# A nanobody against Rhodopirellula thioredoxin

The starting design is a 124-residue nanobody that lies across a strand and a helical face of its target, thioredoxin from Rhodopirellula.

Target sequence: MEEDKPLMVVVGAPWCPACETLKKTTIANMQNSGELDGVSVALVDRDAEPELAKTLMENEKMIPQIILYSKTEDGRWSRRKLTGYQPVQPVRSLIKRVTATLGRG

Starting sequence: QVQLQESGGGLVQAGDSLRLSCAASGRTSSIIVIGWFRQAPGKEREFVAGILWPGGSTHYADFVKGRFTISRDNVKNTVYLQMNSLKPEDTAVYYCAAVALRPGGKLLRLLYYWGQGTQVTVSS

In silico complex, binder last:
Amino acid sequence: MEEDKPLMVVVGAPWCPACETLKKTTIANMQNSGELDGVSVALVDRDAEPELAKTLMENEKMIPQIILYSKTEDGRWSRRKLTGYQPVQPVRSLIKRVTATLGRG
Amino acid sequence: QVQLQESGGGLVQAGDSLRLSCAASGRTSSIIVIGWFRQAPGKEREFVAGILWPGGSTHYADFVKGRFTISRDNVKNTVYLQMNSLKPEDTAVYYCAAVALRPGGKLLRLLYYWGQGTQVTVSS
């Protein structure tokens, strides 16, 4: 059975302090509080996965990036992105906007 | 958990076109990217093209220069590489690769799967 949860991809690199802070504080805190239970989260290392990272990042080169994919009721995909370090509130707002708009299929 | 089967390779003349297929089976709902790589004798494997499952964004290596197009058929779980204006330099074994999510606790891990490859030979 396929789950239509939003997919959040966090692109970063281990040498990037802002990327590590994002993962170890913002993402970890939201995971532990249950705020990411309705979201599939994948972490991508730009250096280990360069071609995957390029496909995900498109024209933007800055890391970290938080990219949220969600499938609308008509079957189309929506893509939204935050760049740079983000505290919890902007990430929370991003998720809420997507889940409220799409009805969490 | 994901199996990939390439097809469509063969021997063609320079300037010809060829379409490769990559059929995905198994736990295909977890795939986030499918792409093509190639390896010529004595050379390192190199990226050719990739297509993102969500949204269908594509990425091409610089050497493609608009000659190749990657596309997908969501119903058949198949990805295609349309190769036009083939050159002898395109001679290689072409591999399909998939990146998939593995369910695993709080954060999902990525898994890579590779096909066996299909030979493309372009004669002058």

Numbering runs sequentially along each chain, not by an antibody scheme. All structures and effects on binding are computed, not measured.

In CDR3, Leu108 pairs its backbone with target Val41, Leu107 rests on target Val41 and Leu43, and Lys106 and Tyr112 hydrogen-bond to target Gln31 and Glu49, respectively. CDR2 covers target Lys54, Thr55, Leu56, Tyr69 and Trp77, and hydrogen-bonds to target Glu51 and Glu58. Val33 of CDR1 touches target Leu52, while framework Phe47 meets target Glu51.

Each round edits the template, meaning the best design so far, and is judged against it.

## Round 1: Pro54→Met/Gly55→Ser/Ser57→Glu/Tyr112→Phe

Of the template and the Pro54→Met/Gly55→Ser/Ser57→Glu/Tyr112→Phe variant, the better predicted binder is the template. The variant has no reliable placement on the target. In the template, Pro54 lies against target Tyr69 and Trp77, with Gly55 grazing the latter. Glu57 would put an acid where serine bonds to target Glu58, and Phe112 lacks a hydroxyl for target Glu49. Either could hurt, but the four edits cannot be separated.

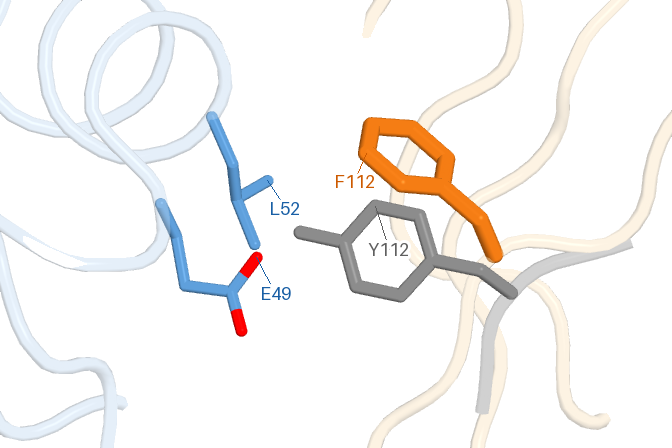
Tyr112→Phe near target Glu49 and Leu52, with the variant laid onto the earlier pose (old side chain gray, new orange, target residues blue). Dashes in these pictures mark polar contacts in a single prediction; a bond that most other predictions lack is treated as absent in the text.

## Round 2: Leu107→Tyr

With Leu107→Tyr introduced, predicted affinity rises. This CDR3 residue keeps target Val41 and Leu43 and now also reaches helical Ile27 and Gln31, so the ring appears to span a largely nonpolar gap between strand and helix. Binder Leu110 gains target Glu49 and Leu52, and binder Leu52 gains target Thr55, although Leu108 leaves target Ser40. The variant becomes the template.

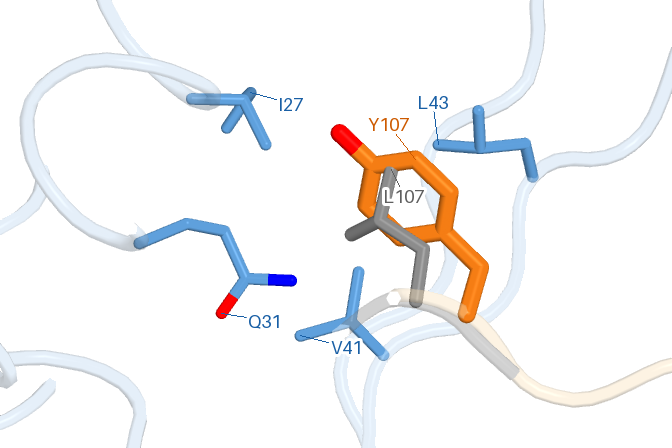
Leu107→Tyr with target Ile27, Gln31, Val41 and Leu43.

## Round 3: Pro54→Ile/Lys106→Pro/Tyr107→Leu/Tyr112→Val

For Pro54→Ile/Lys106→Pro/Tyr107→Leu/Tyr112→Val, modelled binding gets much worse, and no dependable pose emerges. The set removes the ring at 107 and the hydroxyl facing target Glu49. It also constrains the backbone that bonds to target Gln31 and replaces the proline on target Tyr69 and Trp77. No single edit can be blamed, and all are discarded.

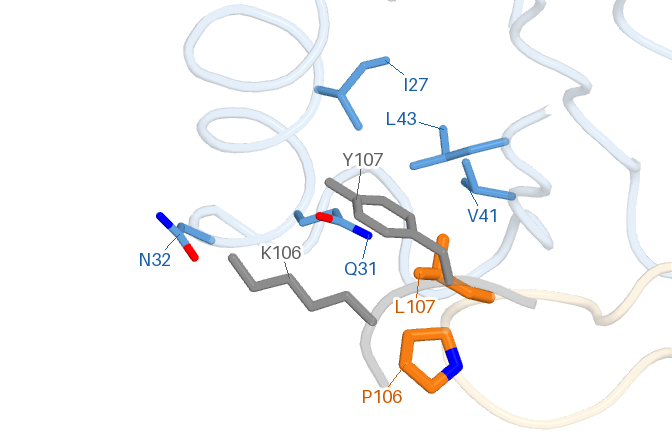
Tyr107→Leu and Lys106→Pro with target Ile27, Gln31, Asn32, Val41 and Leu43.

## Round 4: Leu108→Arg

With Leu108→Arg in place, the binder is predicted to underperform the template. The backbone bond to target Val41 survives, but packing shifts from target Val41 and Ala42 to Ser40, and binder Leu110 loses target Leu52. A flexible, charged side chain probably covers this nonpolar stretch of strand poorly. Leucine stays.

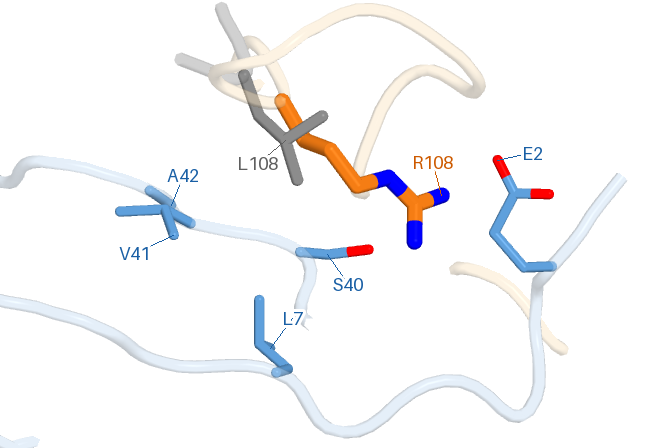
Leu108→Arg with target Glu2, Leu7, Ser40, Val41 and Ala42.

## Round 5: Tyr107→Arg

With Tyr107→Arg, computed binding is far weaker than for the template. The complex cannot be placed with confidence, so the new contacts are unknown. Burying a charge among target Ile27, Val41 and Leu43, where the ring sits, is likely to be costly. Tyrosine is kept.

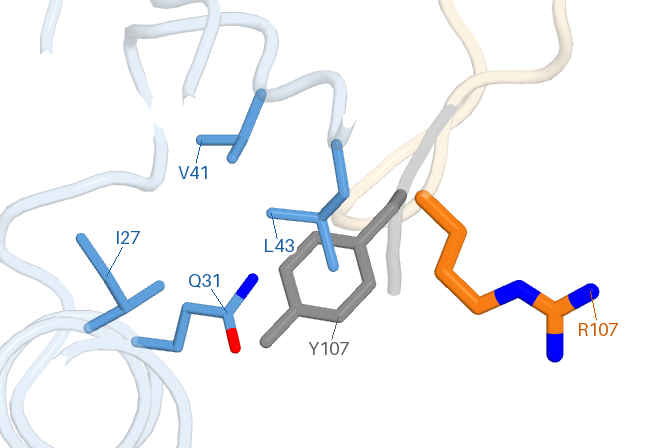
Tyr107→Arg with target Ile27, Gln31, Val41 and Leu43.

## Round 6: Tyr107→Trp

Between the template and the Tyr107→Trp variant, the predicted advantage lies with the template. The indole retains target Ile27, Val41 and Leu43 and adds Lys23 and Ala42, but gives up Gln31. Binder Ile32 also settles on target Leu7. The double ring seems to sit differently from a single one, and its wider reach does not earn it a place.

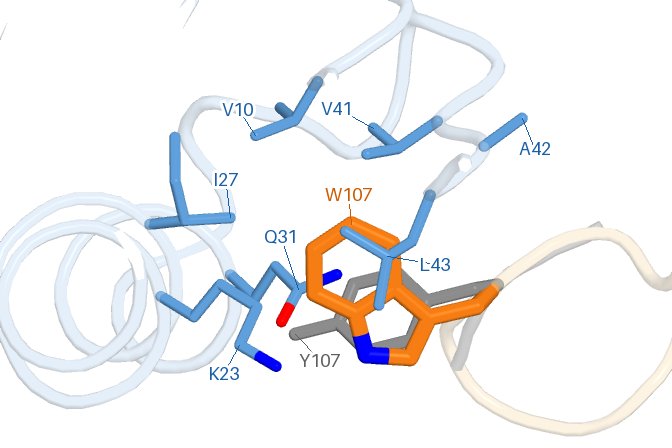
Tyr107→Trp with target Val10, Lys23, Ile27, Gln31, Val41, Ala42 and Leu43.

## Round 7: Ser29→Met/Pro54→Val/Gly55→Asn/Leu101→Ile

With Ser29→Met/Pro54→Val/Gly55→Asn/Leu101→Ile introduced, expected affinity falls sharply. Met29 preserves the CDR1 backbone bond to target Met1. In CDR2, Val54 keeps target Trp77 but loses Tyr69, which Asn55 only brushes, and binder Leu52 leaves target Thr55 and Leu56. In CDR3, residue 101 moves from target Leu7 to Met1. Two regions lose packing together, leaving the cause unresolved, and the template stands.

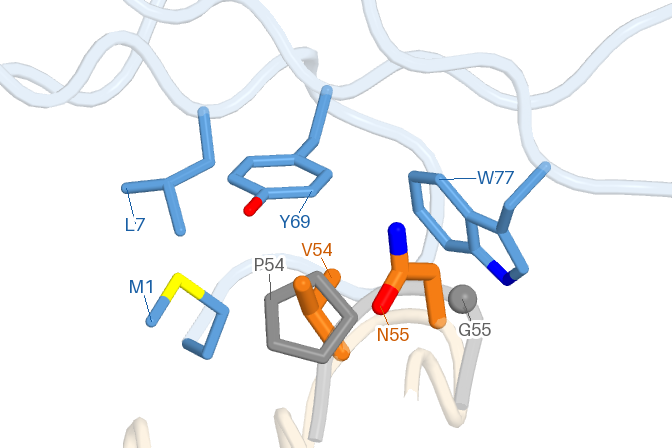
Pro54→Val and Gly55→Asn with target Met1, Leu7, Tyr69 and Trp77, the old binder laid onto the new pose.

## Round 8: Leu101→Val

When it comes to Leu101→Val, predicted binding gets much worse. Leucine rests on target Leu7, whereas valine holds no lasting contact. Binder Leu110 also loses target Glu49 and Leu52, though Leu108 regains target Ser40. The shorter, β-branched side chain apparently fails to reach the strand and may unsettle CDR3. Leucine remains.

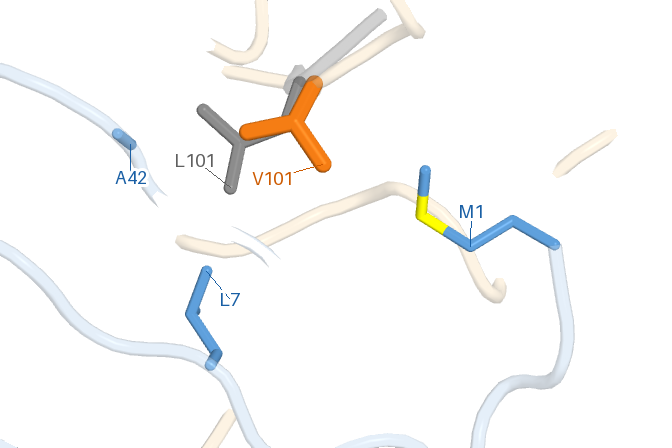
Leu101→Val with target Met1, Leu7 and Ala42.

## Round 9: Tyr107→Gln

With Tyr107→Gln in place, the binder is expected to fall far short of the template, and its position on the target becomes uncertain. Glutamine is neutral, so charge alone is unlikely to be what this site rejects. A polar amide is probably a poor substitute for a ring against target Ile27, Val41 and Leu43. The edit is dropped.

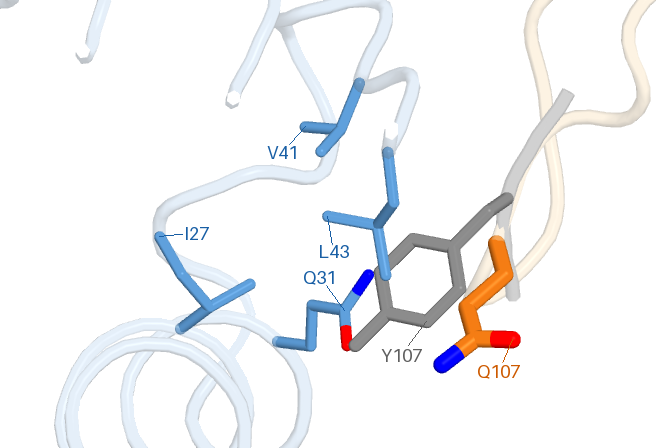
Tyr107→Gln with target Ile27, Gln31, Val41 and Leu43.

## Round 10: Leu110→Tyr

With Leu110→Tyr, modelled binding is weaker than for the template. This CDR3 residue trades target Glu49 for Ala42, Leu43 and Val44, keeps target Leu52, and hydrogen-bonds to the backbone of Leu43 and Val44. These richer contacts do not explain the decline, although crowding by the ring is possible. The template is unchanged.

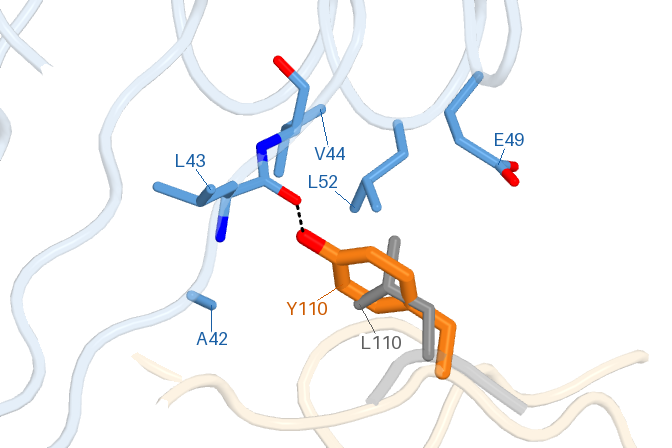
Leu110→Tyr with target Ala42, Leu43, Val44, Glu49 and Leu52.

## Round 11: Tyr107→Phe

Of the template and the Tyr107→Phe variant, neither is clearly the better predicted binder. Phenylalanine meets the same target Ile27, Gln31, Val41 and Leu43, and binder Leu108 picks up target Ser40. This suggests that the six-membered ring does the work and the hydroxyl adds little. Tyrosine carries forward.

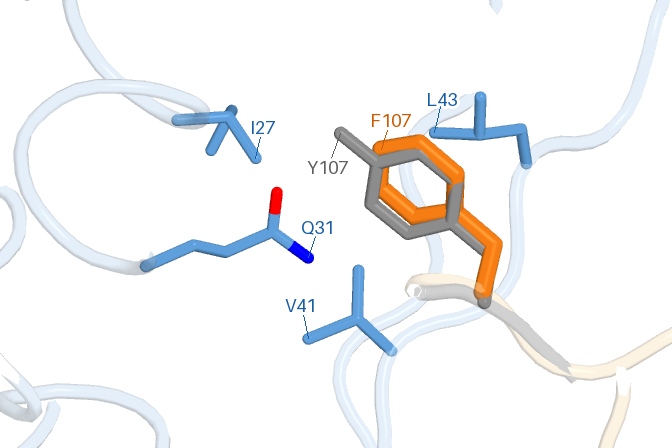
Tyr107→Phe with target Ile27, Gln31, Val41 and Leu43.

## Round 12: Ile32→Leu

With Ile32→Leu introduced, computed affinity rises. In CDR1, isoleucine only grazes target Leu7, Val9 and Leu56, while leucine packs against target Leu52, a contact that binder Leu110 gives up. Moving the branch one carbon outward seems to fit this hydrophobic surface better at the same volume. The variant is the new template.

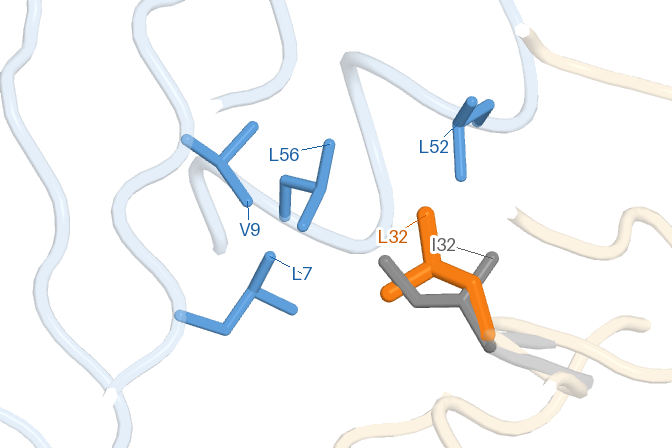
Ile32→Leu with target Leu7, Val9, Leu52 and Leu56.

## Round 13: Leu101→Ile

For Leu101→Ile, expected binding gets much worse. The contact with target Leu7 disappears, binder Tyr107 loses target Ile27, and binder Leu110 loses target Glu49. Isoleucine matches leucine in size yet behaves like valine, which points to branching near the backbone as the problem. This edit may also account for much of the loss in round 7. Leu101 is retained.

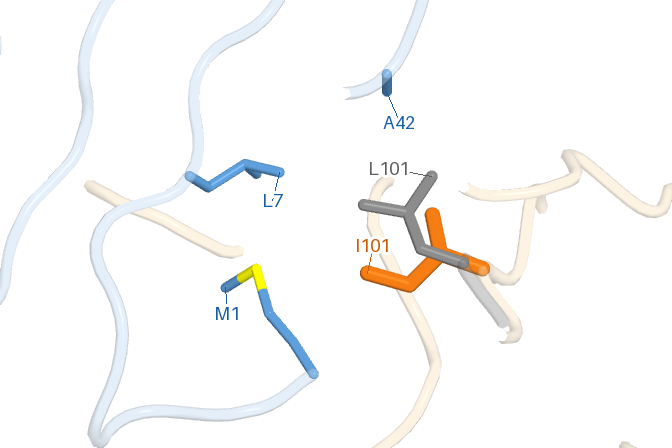
Leu101→Ile with target Met1, Leu7 and Ala42.

## Round 14: Tyr112→Arg

With Tyr112→Arg in place, the binder is predicted to outbind the template. A salt bridge replaces the hydrogen bond and packing with target Glu49. Nearby, framework Phe37 gains target Glu51, while binder His59 loses its bond to that residue. A positive charge suits this acidic patch, but the gain could also come from shedding the ring. Arg112 joins the template.

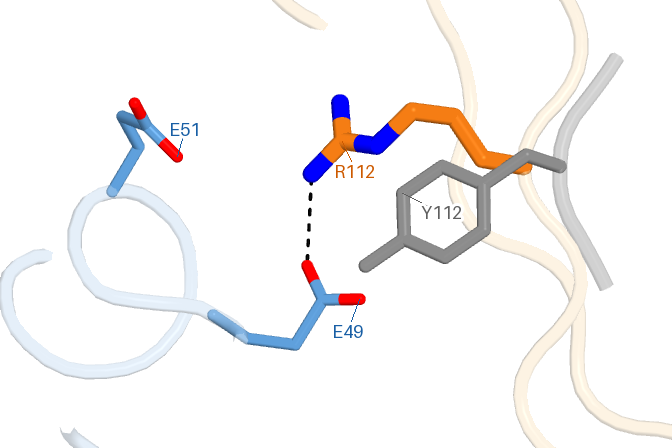
Tyr112→Arg with target Glu49 and Glu51.

## Round 15: Gly55→Asp

With Gly55→Asp, predicted binding is weaker than for the template. Glycine skims target Trp77, whereas aspartate lies against target Tyr69. The new contact may not repay the cost of partly burying a carboxylate, or CDR2 may need glycine's backbone freedom here. Glycine stays.

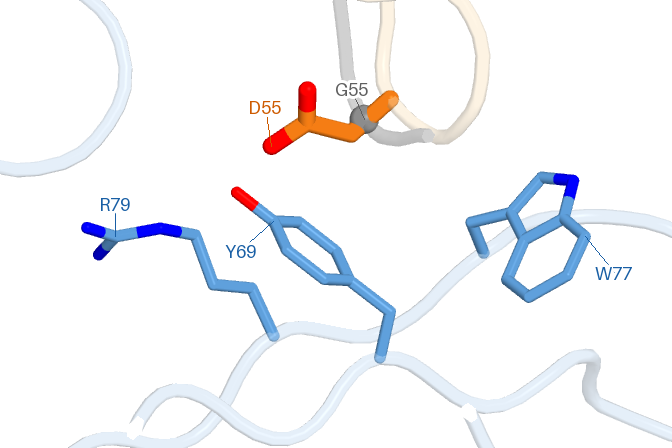
Gly55→Asp with target Tyr69, Trp77 and Arg79.

## Round 16: Leu110→Pro

Of the template and the Leu110→Pro variant, the better modelled binder is the template. Leucine by now only brushes target Ala42, Leu43, Val44, Glu49 and Leu52, and proline just grazes Leu43. Binder Leu101 gains target Ala42, but Lys106 loses its backbone bond to target Gln31. Proline may shift the loop unfavorably in this setting, and the edit is set aside.

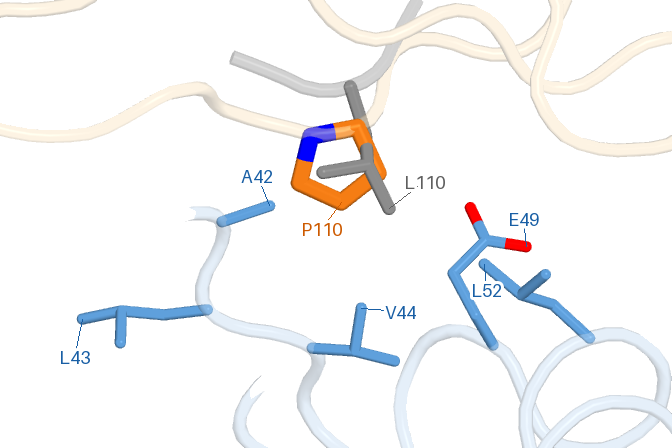
Leu110→Pro with target Ala42, Leu43, Val44, Glu49 and Leu52.

## Round 17: Leu32→Val

With Leu32→Val introduced, predicted affinity falls. Valine loses target Leu52 and makes only glancing contact with target Leu7, much as isoleucine does. Both β-branched residues seem to lack the reach needed for the helix, so Leu32 is kept.

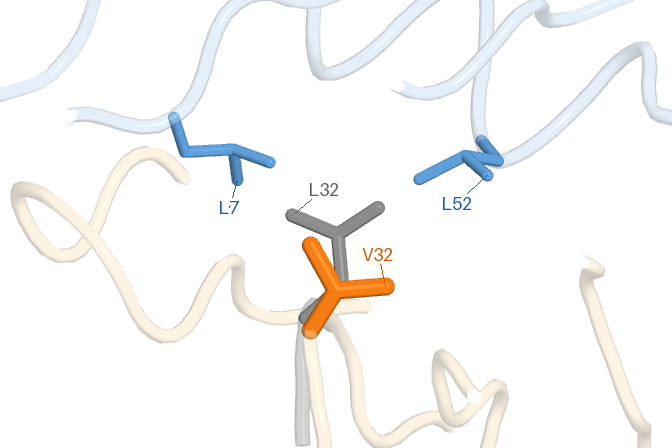
Leu32→Val with target Leu7 and Leu52.

## Round 18: Arg112→Pro

When it comes to Arg112→Pro, computed binding stays about where it was. The salt bridge to target Glu49 vanishes, and proline makes no persistent contact. At target Glu51, binder His59 recovers its hydrogen bond as Phe37 withdraws. The bridge therefore looks dispensable, perhaps because the restored bond or a stiffer loop compensates. The template keeps arginine.

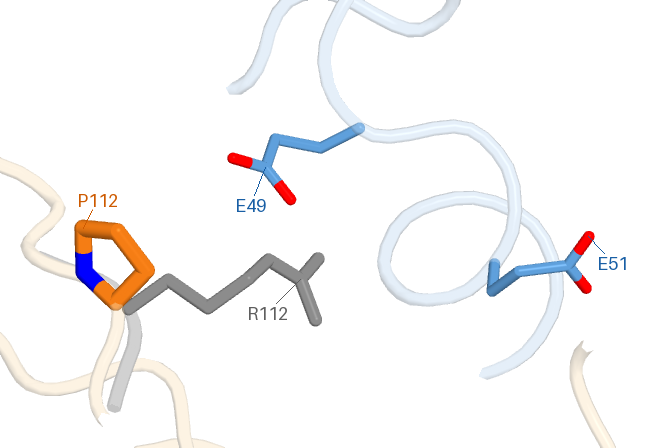
Arg112→Pro with target Glu49 and Glu51.

## Round 19: Val33→Ala/Gly104→Ile/Leu108→Tyr/Leu110→Pro

With Val33→Ala/Gly104→Ile/Leu108→Tyr/Leu110→Pro in place, the binder is expected to outperform the template. Tyr108 keeps target Ser40 and Val41, adds Met1 and Ala42, and extends the backbone pairing from Val41 to Leu43. Pro110 now rests on target Val44 and Glu49. Binder Leu101 gains target Met1 and Ala42, and Arg109 gains target Leu43. Ala33 loosens the contact with target Leu52, while residue 104 still has no stable partner.

Closer pairing along the strand is a plausible explanation, but no single edit can take the credit. Since Pro110 alone is unfavorable, the other edits either change its effect or outweigh it. All four are adopted.

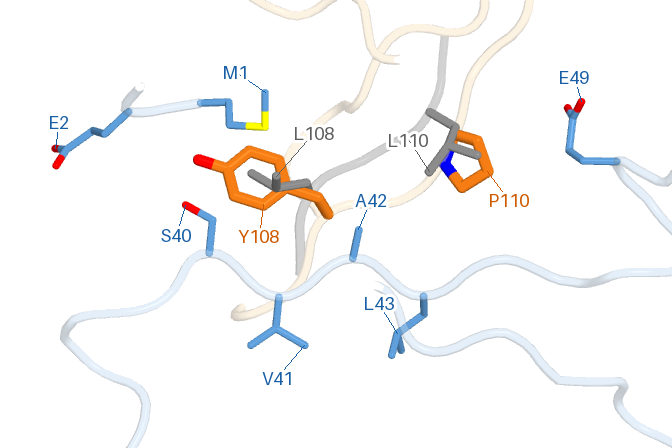
Leu108→Tyr and Leu110→Pro with target Met1, Glu2, Ser40, Val41, Ala42, Leu43 and Glu49.

## The final design

The round 19 variant is the best overall, with a confidently modelled interface and far better predicted binding than the start. It carries Ile32→Leu/Val33→Ala/Gly104→Ile/Leu107→Tyr/Leu108→Tyr/Leu110→Pro/Tyr112→Arg. Here Arg112 forms salt bridges with both target Glu49 and Glu51, and Lys106 hydrogen-bonds to target Asn32.

Final sequence: QVQLQESGGGLVQAGDSLRLSCAASGRTSSILAIGWFRQAPGKEREFVAGILWPGGSTHYADFVKGRFTISRDNVKNTVYLQMNSLKPEDTAVYYCAAVALRPIGKYYRPLRYWGQGTQVTVSS

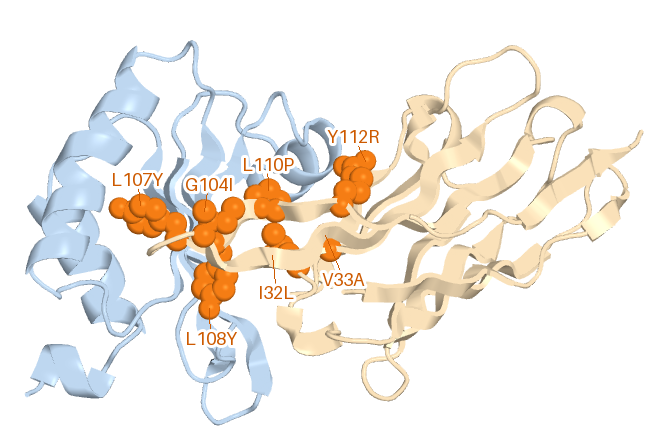
The final complex, with the target pale blue, the binder pale orange and side chains that differ from the start as orange spheres.

## What the target wants from a binder

The predictions favor a CDR3 that pairs its backbone with target Val41 and Leu43 and covers the neighboring nonpolar surface. Binder position 107 does best with tyrosine or phenylalanine between target Ile27, Gln31, Val41 and Leu43. Leucine and tryptophan do less well there, and arginine and glutamine far worse. Positions 101 and 32 favor leucine, facing target Leu7 and Leu52 respectively. Valine and isoleucine are best avoided at both, especially at 101.

At binder position 108, the predictions favor leucine over arginine, while Tyr108 and Pro110 are supported only within their four-edit set. Alone, neither proline nor tyrosine helps at 110. Position 112 favors arginine over tyrosine beside the target's acidic patch, although proline does about as well. In CDR2, the evidence leans toward keeping Gly55 and, less firmly, Pro54 and Ser57, which are changed only alongside other residues. Throughout, the predictions reward a side chain's fit to its site more consistently than added bulk or extra contacts.